# Tuning a minibinder against a protein adenylyltransferase

The target is a protein adenylyltransferase, or possibly one domain of it. The site is a largely helical surface, bordered by loops and a short stretch of strand.

Target sequence: MIFTIEEITKRTIPIAIKHGVNRLCLFGSYARNEASDDSDLDFIMDDGDVTSLIKYMSFVQDLEDEFKCHVDLVSSCSHNKEFLNKIKKDVVIIYER

Starting minibinder, 73 residues: MRELLLAIFSGNKEAIREMFRDFRRYKKEGIDLSELFDELDSRGKDQGLSLQETARVARYYMRKYGITFSDLQ

Predicted complex (target, then binder):
């Protein structure tokens, strides 16, 4: 239904470790405490080992299988500085290695 | 979706759609299916698409042709 940030963090950490991401942050409605039943989970990553399409899709699939909702996973390398600065204020760090 | 499809195919015609359509034949022939995704990744980058945008195209065709993630190994 609607997850807490604590639940998201706890359940996401093993998946982040499995995929070898350098850093994973939550942003969007969940990070702002504005989520509804139909809200996507929005994550931004520093890629680490997630360097190809199939690795990226595997990571997204594992996250969607875990939470049973749509997941947006954004790479910090793929977005402009304006976007990154805009969300920076609201991000919640999930995992960093 | 339509705009992402046009972006990818305008640079490479119908090749990606055909790869997904013929997926079962490629698998039977022992062709490395990671090469399919490497090709799609390359074409998406050539068109300036993010991994997220390219993945939407891949997931669209996987759903259309009944390909699951376990099929990719």

Binding is predicted in silico from a model's assessment of the interface, so all structures and outcomes here are computed rather than measured. Each step mutates the incumbent, the best binder so far.

## Helices 3 and 4 against the target helix

Step 1 combines L51F, Q52S and F69R, and the variant is predicted to bind far worse. In the starting binder, L51 rests on target L53 and Y56, Q52 hydrogen-bonds to target D72, and F69 covers target M57 and S58. The variant cannot be placed reliably, which leaves the cause open.

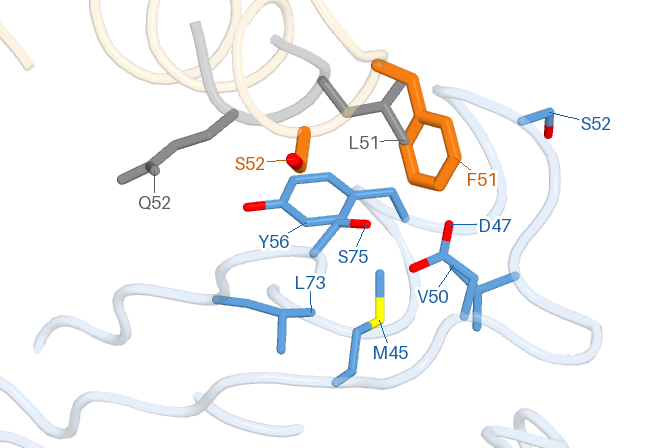
L51F and Q52S near target V50, S52 and Y56, with old side chains gray, new ones orange and target residues blue. Here and below, any dashes link polar atoms that lie close in one sampled model; the text counts only contacts that most of the models share.

In step 2, A55L alone is expected to reduce affinity sharply. The alanine on binder helix 4 sits against target Y56 and M57, and with leucine no convincing complex forms. There is probably too little room for a larger side chain.

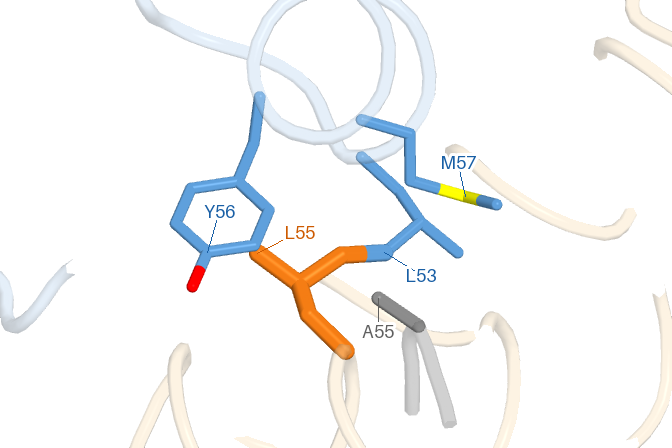
A55L beside target L53, Y56 and M57.

Step 3, with F37S, L40H and L51V, is predicted to impair binding severely. All three original residues touch target L53, and F37 also reaches target M57. The variant has no dependable pose, plausibly because smaller or more polar groups dismantle this nonpolar cluster.

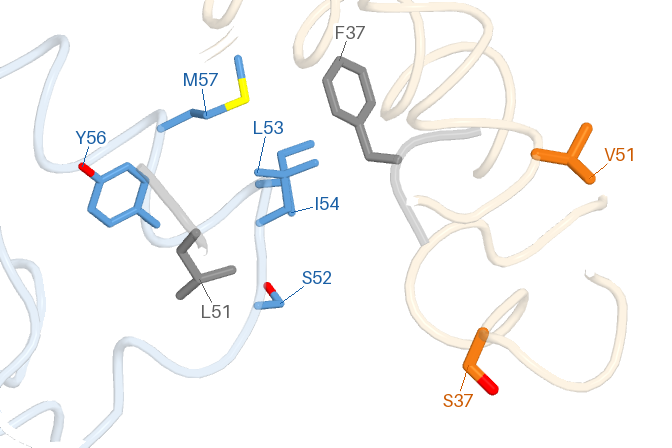
L51V and F37S, overlaid on the incumbent's pose, near target L53, Y56 and M57.

With A58R, step 4 is predicted to bind much worse. The alanine lies against target M57, while the arginine variant finds no clear placement. A long, charged side chain seems poorly suited to this close nonpolar contact.

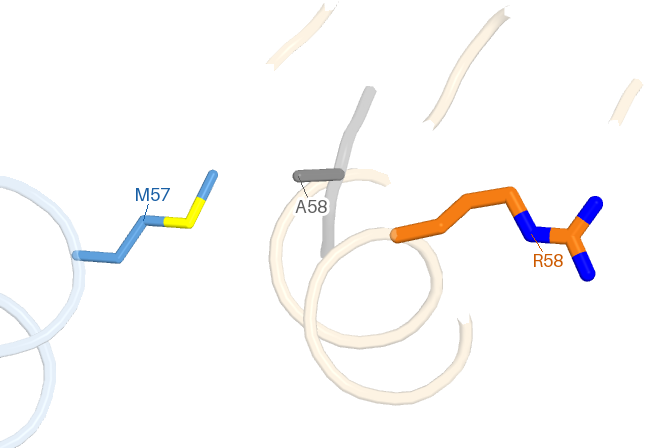
A58R next to target M57.

Step 5 makes L40E, F69Y and L72Y, which together are expected to reduce affinity greatly. Binder L40 originally meets target L53, F69 meets target M57 and S58, and L72 meets target I54. Each mutation adds polarity to a mostly hydrophobic contact, but without a trustworthy pose that explanation is tentative. The starting design remains the incumbent.

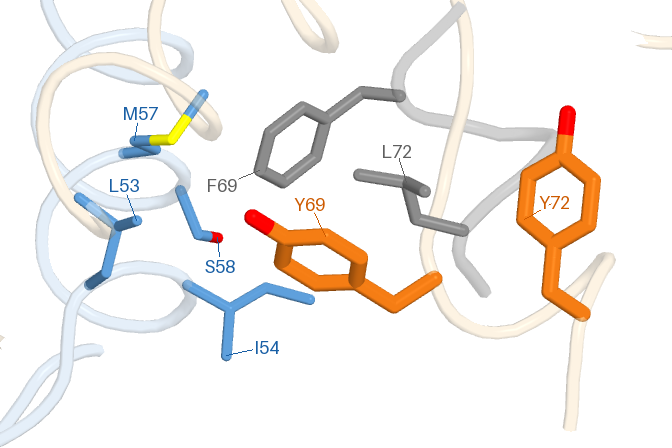
F69Y and L72Y, overlaid on the incumbent's pose, near target I54, M57 and S58.

## The target strand and the hydrophobic patch

Step 6 introduces F37M, D41A, G44A and Q52R, and is predicted to improve binding. Binder R52 forms a salt bridge with target D72, where glutamine made a hydrogen bond. M37 keeps target L53 and M57 and adds I54. A41 still touches target L53 but gives up the hydrogen bond to its backbone, and position 44 has no steady contact before or after. Elsewhere, binder R59 and M62 settle against target M57, and R59 hydrogen-bonds to target Q61. Charge pairing and broader packing may both help. All four mutations carry forward.

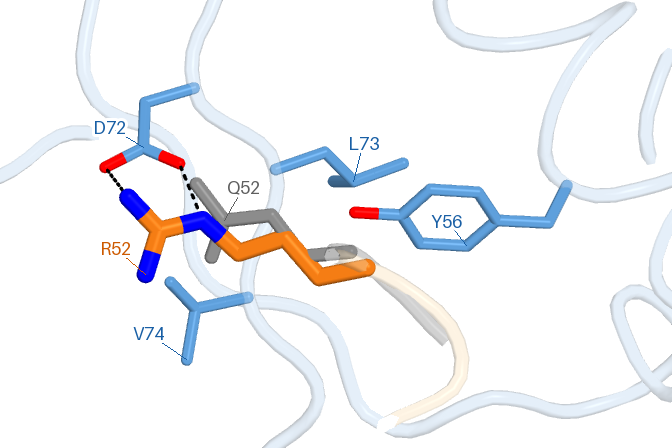
Q52R with target Y56, D72, L73 and V74.

The step 7 set, M1P, M37F and L40V, is predicted to bind worse. Local contacts hardly change: position 1 stays off the interface, F37 meets the same target residues as methionine, and position 40 still only grazes target L53. Binder R56 gains a salt bridge to target D72, but M62 leaves target M57 and L72 leaves target I54. The lost packing may outweigh the new charge pair.

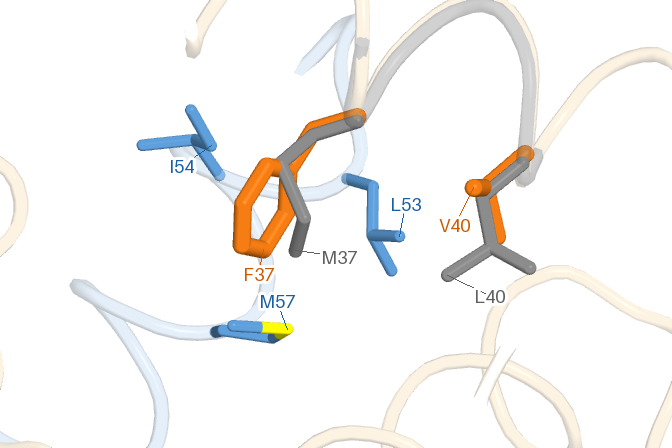
M37F and L40V facing target L53, I54 and M57.

Step 8 brings S34L, L40Y, R52F and T54W, and is predicted to impair binding heavily. In the incumbent, S34 brushes target I54, L40 brushes target L53, and T54 presses on that same leucine. Phenylalanine cannot replace the salt bridge from R52 to target D72, and the added bulk may crowd the interface, though no reliable pose is available to show this.

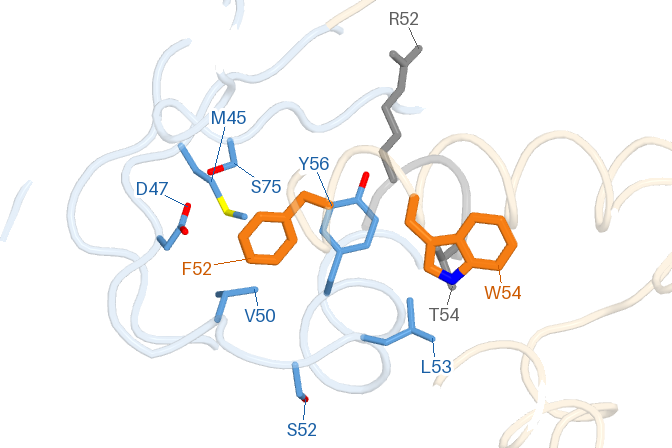
R52F and T54W near target V50, S52, L53 and Y56.

A41L, the only mutation in step 9, is expected to reduce affinity. Leucine touches target L53 as alanine does, while binder M37 loses target M57. The larger side chain gains no new partner and may nudge helix 3 out of position.

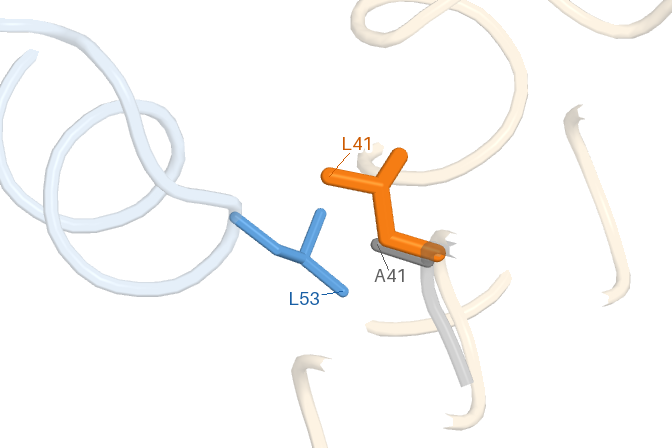
A41L beside target L53.

## Around target M57 and Y56

Step 10 joins A55M, A58L and M62R, and the result is predicted to bind far worse. All three original residues contact target M57, with A55 also on target Y56. No credible complex emerges. Crowding would agree with steps 2 and 4, although the new charge at binder position 62 could also contribute.

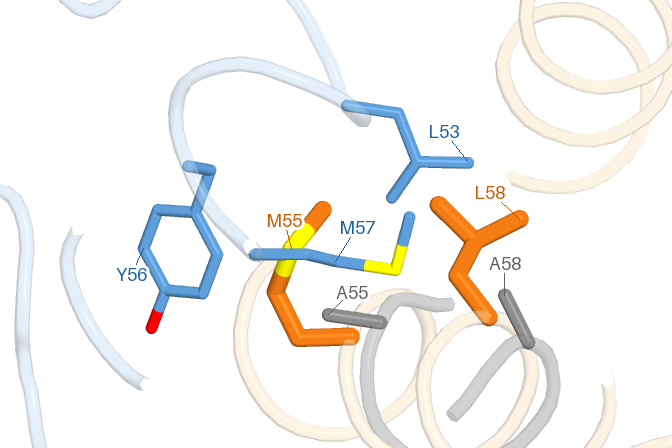
A55M and A58L, overlaid on the incumbent's pose, with target L53, Y56 and M57.

In step 11, F69M is expected to enhance affinity. Both side chains reach from a binder loop to target M57, S58 and Q61, and binder L72 loses its contact with target I54, so the contacts do not explain the gain. Flexible methionine may simply fit this surface more comfortably than a rigid ring. F69M joins the incumbent.

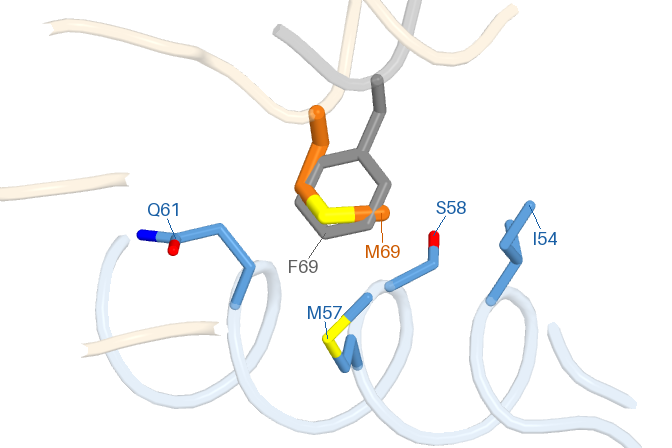
F69M with target I54, M57, S58 and Q61.

Step 12 applies A41W, L51Q, T54L and M62A, and is predicted to impair binding greatly. W41 spreads from target L53 onto S52 and Y56, and L54 keeps target L53. However, Q51 abandons target S52 and L53 for a glancing touch on S78, and A62 scarcely reaches target M57. Binder M37 and A55 lose that methionine too. New contacts from binder A58, R59 and L72, to target L53, V60 and I54 respectively, apparently fail to compensate.

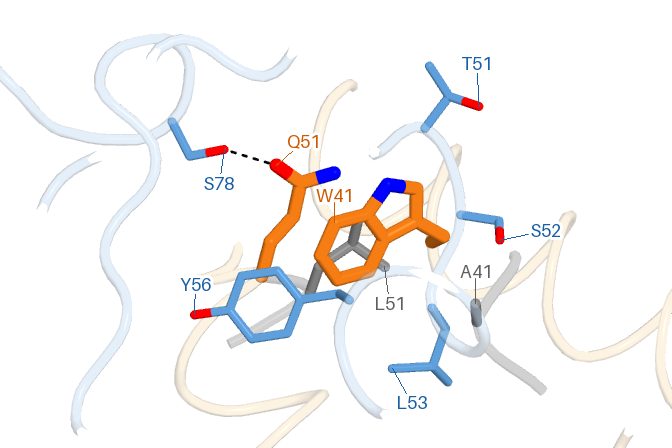
A41W and L51Q among target S52, L53, Y56 and S78.

With A58M in step 13, the design is predicted to bind worse. Methionine turns a marginal contact with target M57 into a full one, while binder R59 gains target V60 and Q73 gains target I54. These added contacts do not account for the outcome. Taken with A58R, the result suggests that this position favors a small residue.

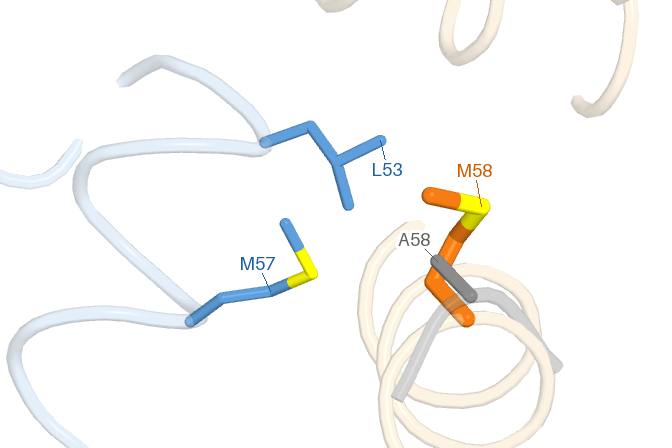
A58M beside target L53 and M57.

Step 14 combines M37F, R52E and M69F, and is expected to reduce affinity. E52 loses the salt bridge to target D72, though it keeps target V74, adds Y56 and H79, and hydrogen-bonds to H79 and the S75 backbone. F69 retains the methionine's partners. Binder F37 and A55 lose target M57, while L40 gains target L53 and R59 gains target V60. The charge reversal may be costly, but this step also undoes F69M, so the causes cannot be separated.

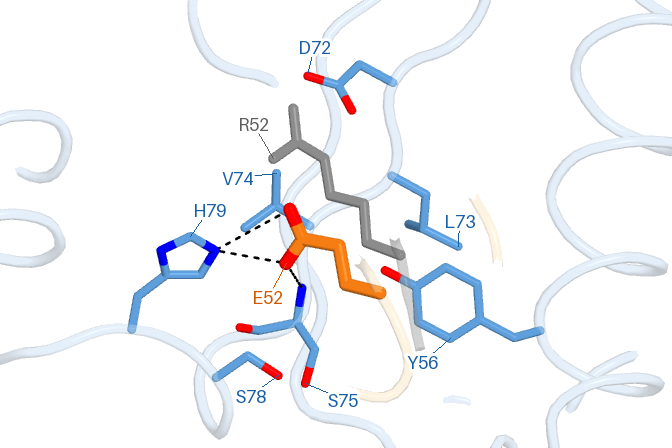
R52E with target Y56, D72, V74, S75 and H79.

## Helix 3 and the start of the target helix

Step 15 makes M1P, D32P and A41D, and is predicted to improve binding. The restored D41 recovers its hydrogen bond to the backbone of target L53 and also touches target S52. Aspartate often suits the start of a helix, where backbone NH groups lack partners. Binder K45 adds a hydrogen bond to the backbone of target T51, and L40 closes onto target L53. Positions 1 and 32 have no steady target contact before or after, though proline could stiffen their loops. No mutation is isolated, and all three enter the incumbent.

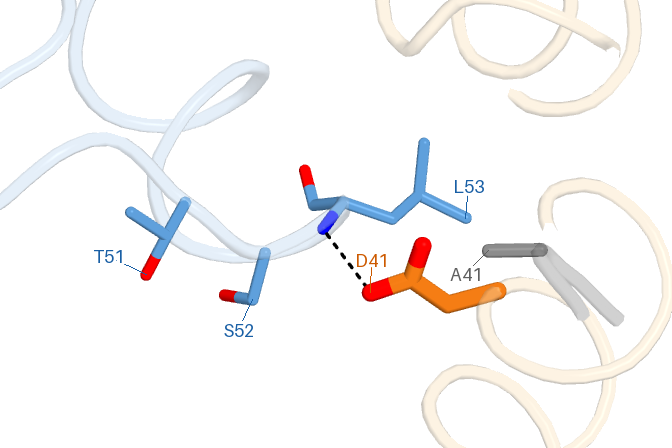
A41D beside target T51, S52 and L53.

D38N, in step 16, is predicted to leave binding about the same. Either residue only skims target I54, so the charge here seems to matter little. The incumbent keeps D38.

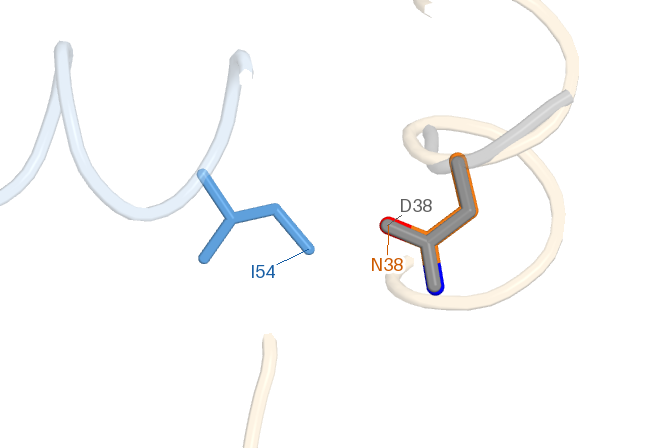
D38N next to target I54.

## The whole interface

The best design comes from step 15 and is predicted to bind far better than the start, with a confidently modelled interface. It carries M1P, D32P, F37M, G44A, Q52R and F69M.

Final sequence: PRELLLAIFSGNKEAIREMFRDFRRYKKEGIPLSELMDELDSRAKDQGLSLRETARVARYYMRKYGITMSDLQ

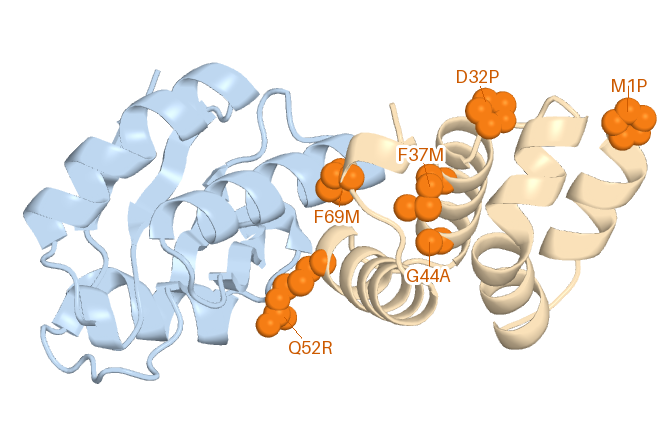
The final complex, with the target pale blue, the binder pale orange and side chains that differ from the start as orange spheres.

The predictions favor a close, mostly nonpolar fit around target L53 and M57. Binder M37, L40, L51 and T54 surround the leucine, while M37, A55, R59, M62 and M69 enclose the methionine. Single mutations support alanine at binder positions 55 and 58, and methionine over phenylalanine at 69.

Around that patch, the favored design places specific polar groups: R52 pairs with target D72, R59 with target E64 and Q61, and D41 and K45 with the target backbone at L53 and T51. Support for M37, D41 and R52 comes only from combined mutations.

The predictions disfavor enlarging binder positions 55 or 58 and placing leucine at 41. Less directly, they also argue against polar replacements at 40 and 51 and against removing the positive charge at 52. Extra contacts alone do not ensure better predicted binding.